The starting design was a nanobody modelled against a Rho termination factor N-terminal domain-containing protein from Hyphomicrobiales, with all three of its CDR loops resting on a largely helical face. All structures here were computed, and each change in binding is a structure prediction model's judgement of that variant's interface, with nothing measured.

Target sequence: MSRYTVEITNGTATDAQGTIGYDPPLRTFFLQGFPHPKTDECALWFGTFLEEFLTLESIIKTARAQGYEVRGLKREMILAMLNEAGPPHPPSLGERLGIVR

Starting nanobody: EVKLVESGGGLVQPGGSLRLSCAASGSILDIYNIGWYRQTPGKQRDLVADISITGSTKYGDSVKGRFTISRDNTKNTVYLQMNSLKPEDTAVYYCYGRDLGFDEYWGQGTQVTVSS

Predicted structure:
């Protein structure tokens, strides 16, 4: 699982310690930011479901549609996450055997 | 911020060849993907060719085997080599790119006309 620090802004506030990465078990990019000061919950938390965000573009555009801009993505972060994601994955064993439809 | 400038369009006979160039302002290393779309009047812009940050290429079905996209990082330029041109390749060709934040950039377009 790769995790990189990014800056996230919602137009009025900035979280300079936002996190973007790729979760191989869920096969999704994820984005977290704006943690509650007294809990582990984040106001921004995408990428919690199996195959929710298959591409980096999709999670960035989804965040943007909800008023969040992600800044500070660097070439090396992107290449590392893309390498971890790899080419499109075949269906899981359960999916291939028809157990999960 | 990225600015894209196309060149190399023109008039060519069927079966001929043409090479388009797209010069990018700023470093091409700050580009997620860059390539070419084309448009005929009244139609949507269709993918012609694209080269990604990993170097992977994509082509529209109608141009596979005839067109080749390449990148020269030292000149911040992307090339589209168009061979075996057909009248149906007549269109305005736009350079298209996305930066690392996935903001989109379009060139002004260059006309390619394939006619006898």
């Amino acid at each position: 699982m790769s995790r990189y620090t990014v800056e996230i802004t919602n137009g009025t506030a900035t979280d300079a310690q936002g996190t973007i990465g790729y979760d191989p078990p869920l096969r999704t990019f994820f984005l977290q930011g704006f943690p509650h000061p007294k809990t582990d919950e984040c106001a921004l938390w995408f990428g919690t479901f199996l195959e929710e965000f298959l591409t980096l573009e999709s999670i960035i555009k989804t965040a943007r549609a909800q008023g969040y801009e992600v800044r500070g993505l660097k070439r090396e972060m992107i290449l590392a996450m893309l390498n971890e994601a790899g080419p499109p994955h075949p269906p899981s064993l359960g999916e291939r055997l028809g157990i999960v439809r | 911020e990225v600015k894209l400038v196309e060149s190399g369009g023109g008039l060519v006979q069927p079966g001929g060849s043409l090479r388009l160039s797209c010069a990018a302002s700023g470093s091409i290393l700050d580009i997620y993907n860059i390539g070419w779309y084309r448009q005929t009047p009244g139609k949507q812009r269709d993918l012609v060719a694209d080269i990604s940050i990993t170097g992977s290429t994509k082509y529209g079905d109608s141009v596979k085997g005839r067109f080749t996209i390449s990148r020269d990082n030292t000149k911040n330029t992307v090339y589209l080599q168009m061979n075996s041109l057909k009248p149906e390749d007549t269109a305005v060709y736009y350079c298209y790119g996305r930066d690392l934040g996935f903001d989109e950039y379009w060139g002004q377009g260059t006309q390619v006309t394939v006619s006898s």

Residues are numbered sequentially along each chain, without an antibody numbering scheme. The binder's Leu29 and Tyr32 in CDR1, Ile53 in CDR2 and Leu100 in CDR3 gathered around the target helix carrying Arg75, Ile78, Leu79 and Leu82. Further along CDR3, Phe102 lay against Leu56, Ile60 and Glu57 of another target helix. The binder's Arg98 and Asp103 formed salt bridges with the target's Glu57 and Arg64, respectively, though Arg98 also sat near the target's like-charged Lys61. Each candidate was made from the best design so far, called the parent, and compared with it.

The first candidate changed Leu29 to Gln in CDR1, where the leucine had rested against the target's Arg75. The modelled interface was essentially unchanged, and the starting design remained the parent. Glutamine only grazed Arg75, which suggested that the leucine's nonpolar contact contributed little.

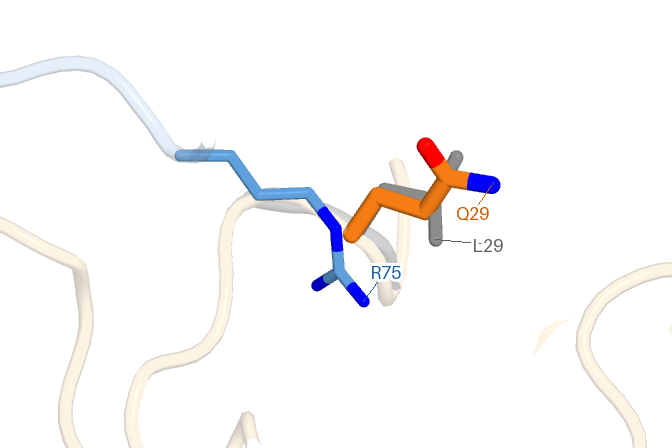
Leu29 to Gln beside the target's Arg75, with the old side chain in gray, the new one in orange and target residues in blue. These views use one predicted model apiece and draw its polar contacts as dashes; the text follows the consensus of the predictions, so the two can differ.

Another mutation of the leucine that leaned on Arg75 was Leu29 to Ile. This made no appreciable difference to the modelled interface, and the parent stayed. Isoleucine, which branches closer to the backbone, kept no consistent contact with the target, so this side chain appeared dispensable.

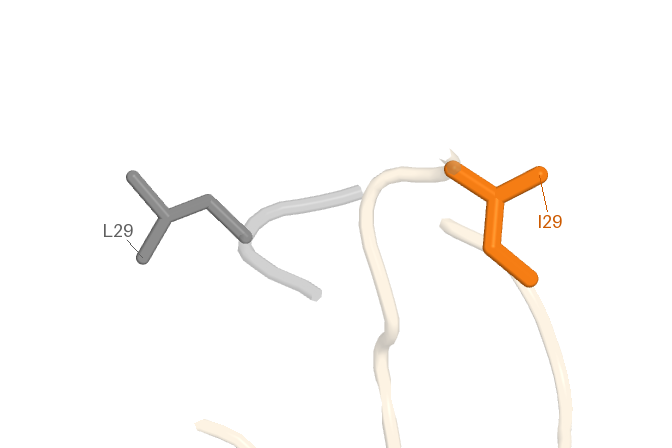
Leu29 to Ile, with the old binder laid onto the new pose and no target residue close enough to draw.

In CDR2, Ile53 to Glu replaced a side chain nestled against the target's Arg75, Ile78 and Leu79. The modelled interface deteriorated sharply, and the mutation was dropped. The binder could no longer be placed reliably. Although a nearby arginine might seem to invite an acid, Ile78 and Leu79 make this a greasy patch, where burying a carboxylate was probably costly.

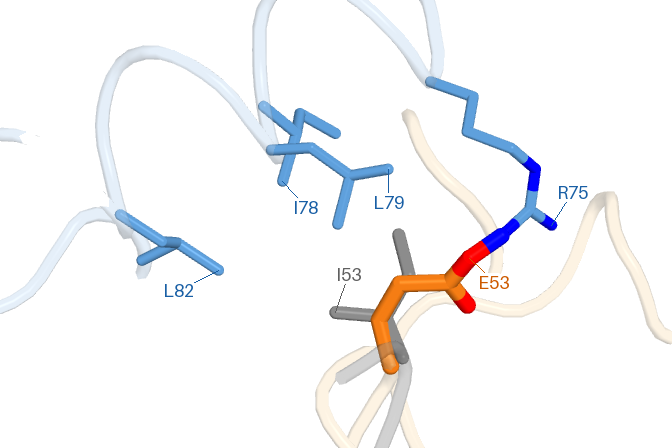
Ile53 to Glu, shown with the target's Arg75, Ile78, Leu79 and Leu82.

The next candidate combined Ile31 to Phe in CDR1 with Asp103 to Asn in CDR3. Ile31 had no lasting contact with the target, while Asp103 held the salt bridge to Arg64. The modelled interface improved, and both mutations passed into the new parent. Phe31 also stayed clear of the target, and Asn103 merely brushed Arg64. The contacts did not explain the gain, and neither mutation could be credited alone, but the salt bridge was evidently not essential.

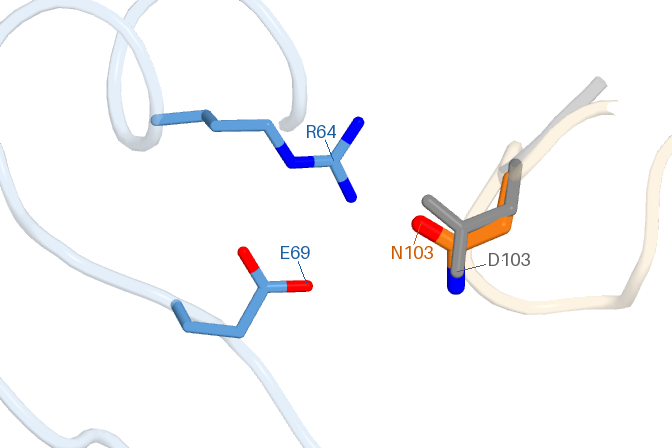
Asp103 to Asn, shown with the target's Arg64 and Glu69.

Leu29 to Gln, Ser52 to Tyr and Leu100 to Phe were then made together, one in each CDR. In this parent Leu29 touched the target's Arg75 and hydrogen-bonded to it through the backbone, Ser52 made no regular contact, and Leu100 lay against Lys74, Arg75 and Ile78. The result was an improvement in the modelled interface, and all three were carried forward. Gln29 kept only the backbone bond, Tyr52 found no stable partner, and Phe100 added the target's Leu73 to the leucine's contacts. A broad ring covering more nonpolar surface was a plausible explanation, though this candidate did not isolate it.

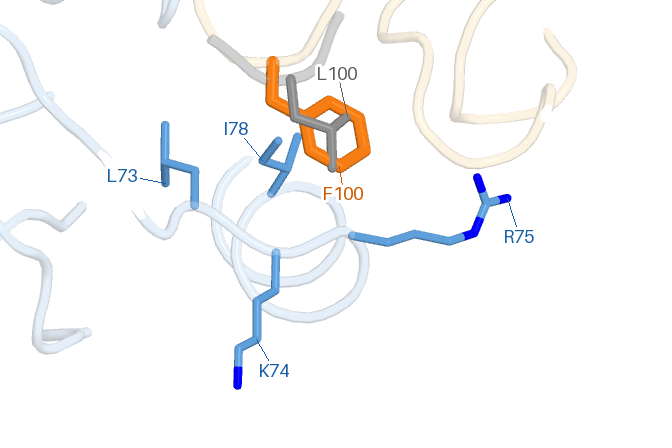
Leu100 to Phe, shown with the target's Leu73, Lys74, Arg75 and Ile78.

Phe102 to Leu altered the CDR3 residue that sat on the target's Leu56, Glu57 and Ile60. A large deterioration of the modelled interface followed, and the parent was retained. Leucine still met Glu57 and Ile60 but fell short of Leu56, while the binder's Tyr32 traded its contact with Leu82 for one with Glu57. The site seemed to need the size and flat shape of the phenyl ring as well as its hydrophobicity.

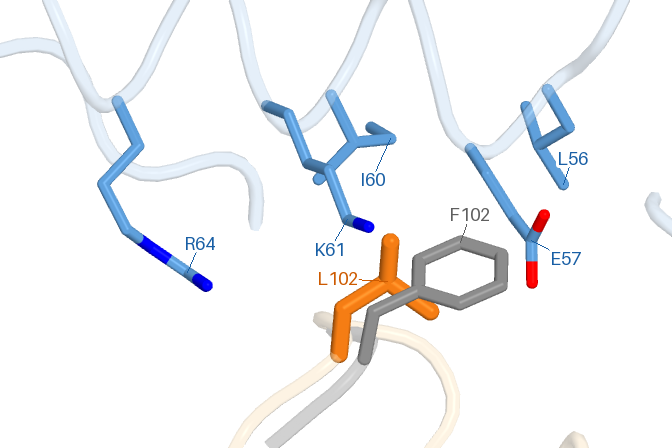
Phe102 to Leu, shown with the target's Leu56, Glu57, Ile60, Lys61 and Arg64.

Phe102 to Met put a longer, flexible side chain in place of the same ring over Leu56, Glu57 and Ile60. The modelled interface deteriorated severely, so Phe102 stayed. Methionine reached all the same target residues, but the binder's Ile53 lost a backbone hydrogen bond that it made to Arg75 in the parent. Reach was apparently not enough, and the rigid ring may have helped to set the position of the whole binder.

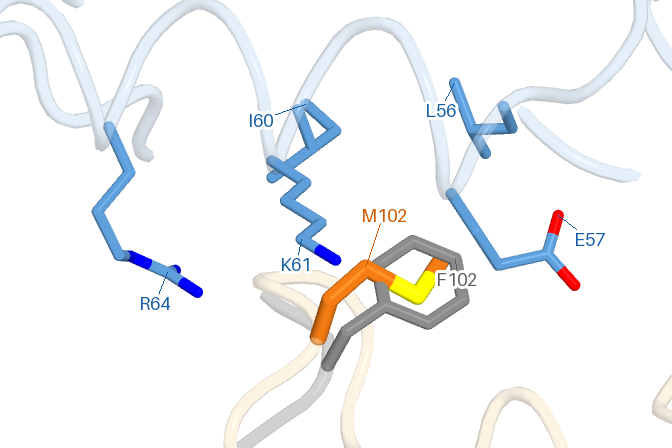
Phe102 to Met, shown with the target's Leu56, Glu57, Ile60, Lys61 and Arg64.

Back in CDR1, Tyr32 to Phe removed the hydroxyl from a ring lying against the target's Ile78 and Leu82. The modelled interface held about level, and the parent kept its tyrosine. Phenylalanine preserved both contacts, implying that the ring did the work on this nonpolar stretch of helix.

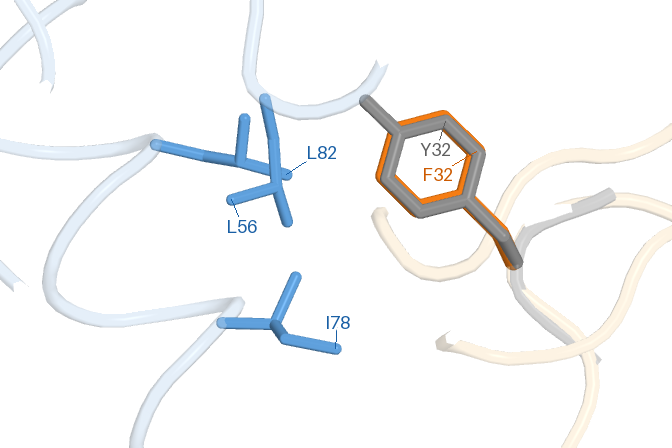
Tyr32 to Phe, shown with the target's Leu56, Ile78 and Leu82.

Gly101 to Lys added a side chain at a CDR3 position whose only contact had been a backbone hydrogen bond to the target's Arg64. The modelled interface deteriorated markedly, and the lysine was not kept. The backbone bond survived, but lysine gained no contact of its own. Elsewhere the binder's Phe100 lost Leu73, and its Thr54 came against Leu82. A positive charge so near Arg64 may have been unwelcome and shifted the loop.

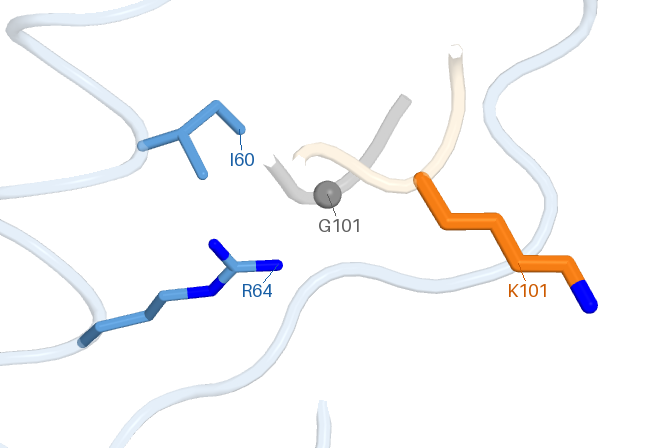
Gly101 to Lys, shown with the target's Ile60 and Arg64.

Gly101 to Tyr was tried next, at the same glycine whose backbone bonded to Arg64. This time the modelled interface improved, and the candidate became the parent. Tyr101 retained that bond, laid its ring against the target's Val70, Arg71 and Leu73, and hydrogen-bonded to the backbone of Gly72 and Leu73. It appeared to suit a spot where a strand runs into a loop, offering nonpolar surface for the ring and exposed backbone for the hydroxyl.

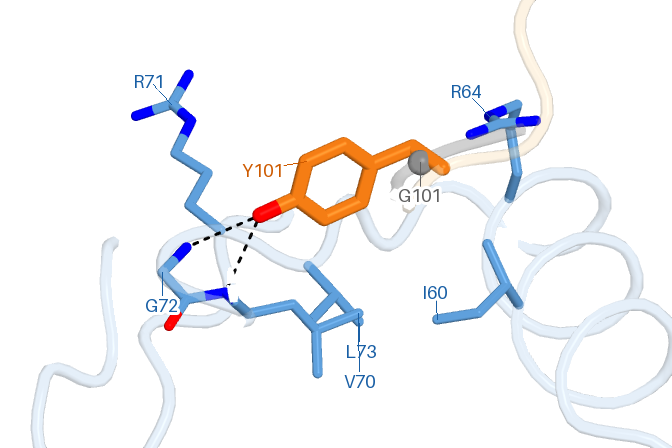
Gly101 to Tyr, shown with the target's Ile60, Arg64, Val70, Arg71, Gly72 and Leu73.

On this parent, Phe102 to Val shortened the residue covering the target's Leu56, Glu57 and Ile60. The modelled interface deteriorated steeply, and the mutation was set aside. Valine touched Glu57, Ile60 and Lys61 but missed Leu56. As with leucine and methionine, an aliphatic side chain seemed unable to fill the space as the ring had.

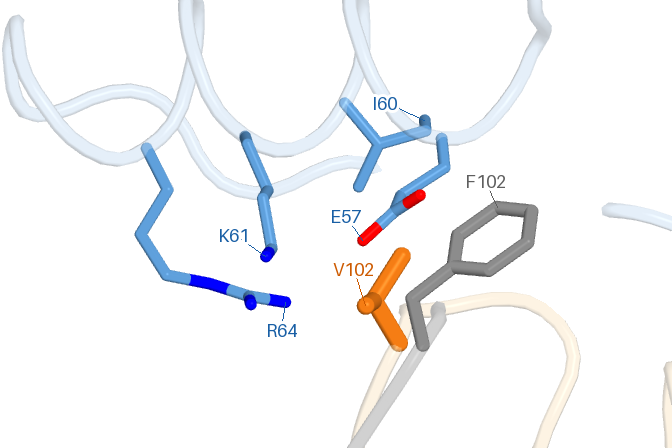
Phe102 to Val, with the old binder laid onto the new pose, shown with the target's Glu57, Ile60, Lys61 and Arg64.

One candidate paired Ile53 to Met with Tyr101 to Met. The isoleucine had contacted the target's Arg75, Ile78 and Leu79, and the tyrosine had spanned Val70 to Leu73. Together they caused a major deterioration in the modelled interface, and neither was adopted. Met53 kept the isoleucine's contacts, including the backbone bond to Arg75. Met101 kept only Val70 and the backbone bond to Arg64. The visible losses pointed to position 101, although a poorer fit at 53 could not be excluded.

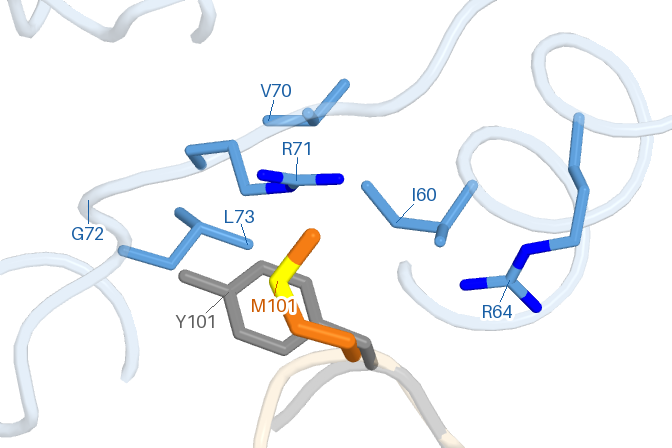
Tyr101 to Met, shown with the target's Ile60, Arg64, Val70, Arg71, Gly72 and Leu73.

Phe100 to Asn and Tyr101 to Phe changed adjacent CDR3 rings. Phe100 had covered the target's Leu73, Lys74, Arg75 and Ile78, and Tyr101 had both stacked against and hydrogen-bonded to the stretch from Val70 to Leu73. The modelled interface deteriorated greatly, leaving the parent in place. The small, polar Asn100 touched only Ile78, while Phe101 kept the ring contacts but lost the bonds to the backbone of Gly72 and Leu73. Both losses probably mattered, in proportions this pairing could not reveal.

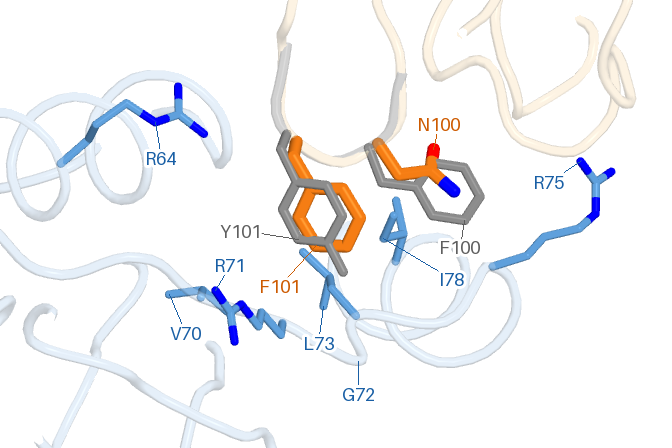
Tyr101 to Phe and Phe100 to Asn, shown with the target's Arg64, Val70, Arg71, Gly72, Leu73, Arg75 and Ile78.

Tyr32 to Trp, Phe100 to Leu and Phe102 to Tyr came as a set. On the target, Tyr32 had touched Ile78 and Leu82, Phe100 had touched Leu73 through Arg75 and Ile78, and Phe102 had touched Leu56, Glu57 and Ile60. The modelled interface deteriorated drastically, and the set was discarded. No dependable pose emerged from which to read contacts. Leucine at 100 had been tolerated in earlier parents, so crowding by the tryptophan or by the added hydroxyl at 102 was a reasonable but untested suspicion.

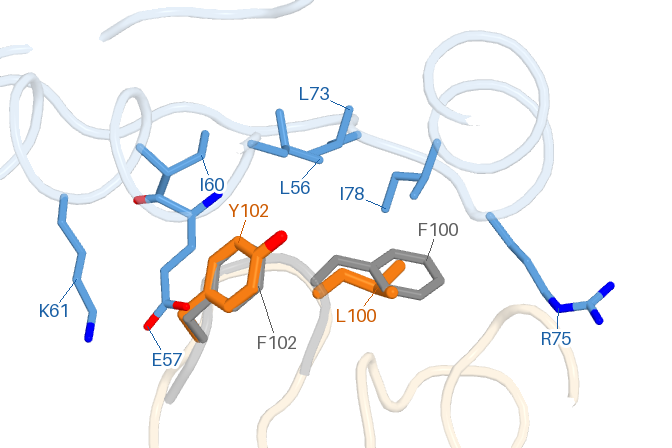
Phe102 to Tyr and Phe100 to Leu, shown with the target's Leu56, Glu57, Ile60, Lys61, Leu73, Arg75 and Ile78.

Ile53 to Gln was combined with Phe100 to Tyr. Both old residues had pressed on the target's Arg75 and Ile78, with Ile53 also reaching Leu79 and Phe100 reaching Leu73 and Lys74. There was a large deterioration in the modelled interface, and the parent stood. The binder's position was too uncertain to assign contacts. Each mutation brought a polar group to a mostly nonpolar patch, and either or both could have been responsible.

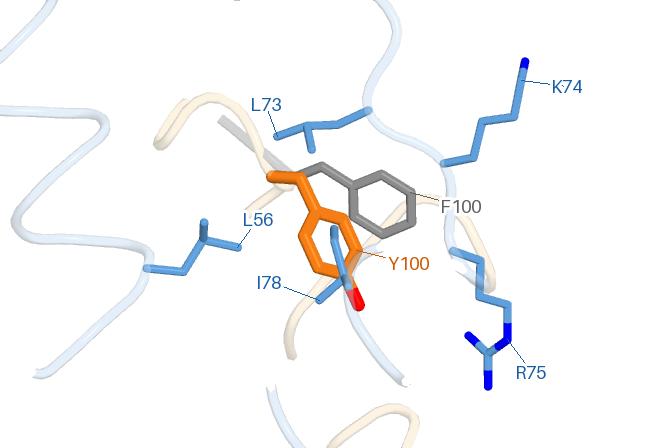
Phe100 to Tyr, with the variant laid onto the earlier design's pose, shown with the target's Leu56, Leu73, Lys74, Arg75 and Ile78.

Ile53 to Leu and Asn103 to Gly formed another pair. Ile53 had lain against the target's Arg75, Ile78 and Leu79, whereas Asn103 only skimmed Arg64. The modelled interface deteriorated, and both were left behind. Leu53 held Ile78 and Leu79 but lost Arg75, backbone bond included, and Gly103 had no persistent contact. Isoleucine's branching may have fitted the helix better, though the glycine could also have loosened CDR3.

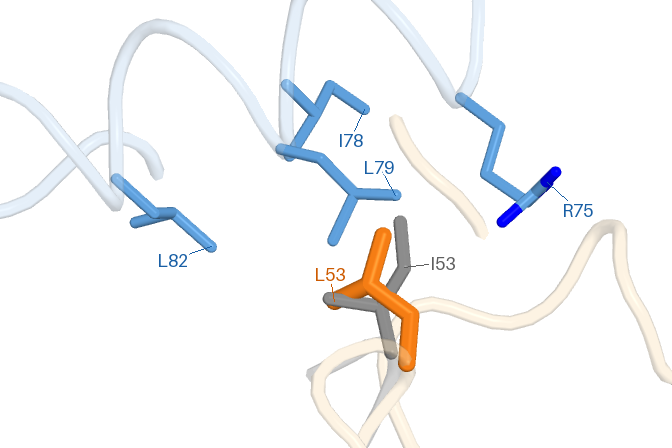
Ile53 to Leu, shown with the target's Arg75, Ile78, Leu79 and Leu82.

Ile53 to Trp placed a much larger side chain where the isoleucine met the target's Arg75, Ile78 and Leu79. The modelled interface deteriorated heavily, and Ile53 remained. The prediction settled on no trustworthy arrangement of the complex. Most likely the indole was too bulky for a position so close to the helix.

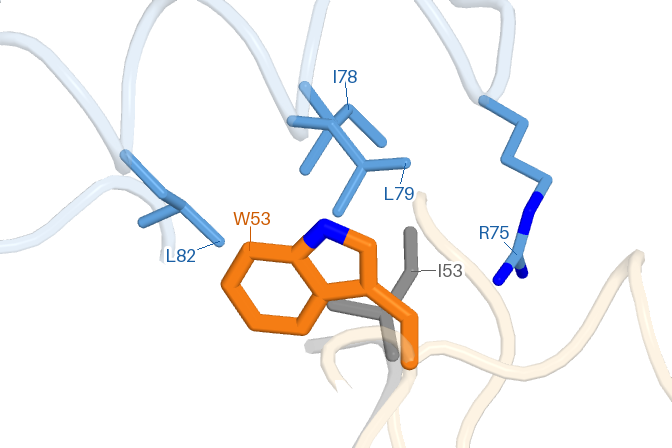
Ile53 to Trp, with the variant laid onto the earlier design's pose, shown with the target's Arg75, Ile78, Leu79 and Leu82.

Tyr101 to Phe was also made alone, on the residue that touched the target's Val70, Arg71 and Leu73 and bonded to the backbone of Gly72 and Leu73. The modelled interface deteriorated, and the tyrosine was kept. Phe101 preserved the ring contacts and its own backbone bond to Arg64, losing only the bonds to Gly72 and Leu73. This supported a real role for the hydroxyl. It also suggested that Asn100 had added to the larger drop when the two mutations were combined.

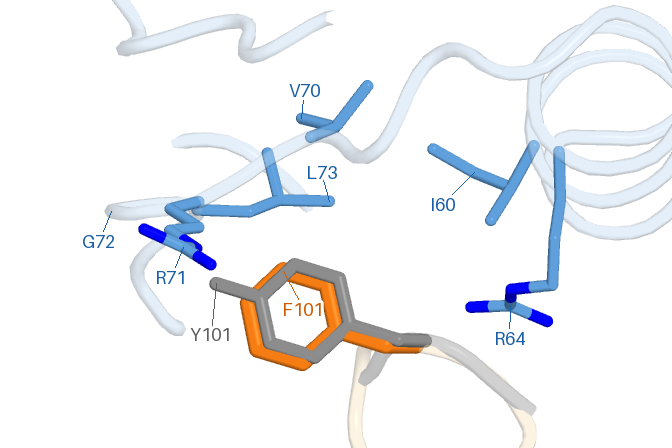
Tyr101 to Phe, with the old binder laid onto the new pose, shown with the target's Ile60, Arg64, Val70, Arg71, Gly72 and Leu73.

The best design overall was the parent established by Gly101 to Tyr, which also carried Leu29 to Gln, Ile31 to Phe, Ser52 to Tyr, Leu100 to Phe and Asp103 to Asn. Its modelled interface was greatly improved over the start and was predicted with confidence.

Final nanobody: EVKLVESGGGLVQPGGSLRLSCAASGSIQDFYNIGWYRQTPGKQRDLVADIYITGSTKYGDSVKGRFTISRDNTKNTVYLQMNSLKPEDTAVYYCYGRDFYFNEYWGQGTQVTVSS

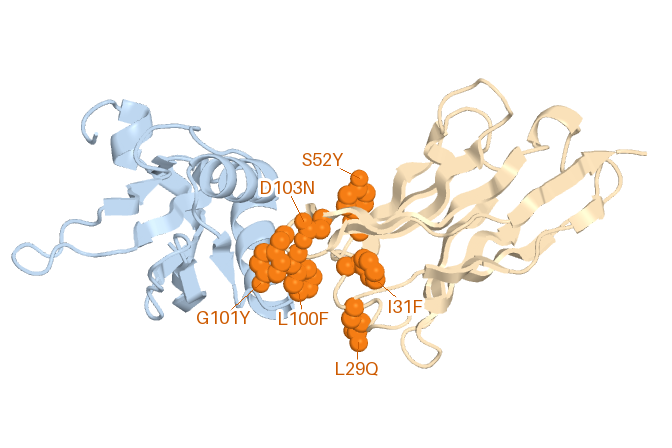
The whole final complex, with the target in pale blue, the binder in pale orange and the side chains that differ from the start as orange spheres.

Against this target, the predictions favored three consecutive aromatic residues in the binder's CDR3. Phe100 covered the target's Leu73 through Arg75 and Ile78, although its benefit was never isolated. Tyr101 supplied a ring for Val70, Arg71 and Leu73 and a hydroxyl for the loop backbone. Phe102 covered Leu56, Glu57 and Ile60, and no aliphatic residue tried could replace it. Outside CDR3, the predictions favored a compact, branched isoleucine at binder position 53 and accepted either Tyr or Phe at 32, while position 29 was permissive.

The binder's Arg98 kept its salt bridge to the target's Glu57 but was never varied. Nor was the binder's framework Arg71, which ended up near the target's like-charged Arg75. The salt bridge from binder position 103 was expendable. The predictions argued against an acid or a bulky ring at 53, lysine or loss of the hydroxyl at 101 and loss of the ring at 102. Less certainly, since they were tried only in combination, they argued against polar groups at 100.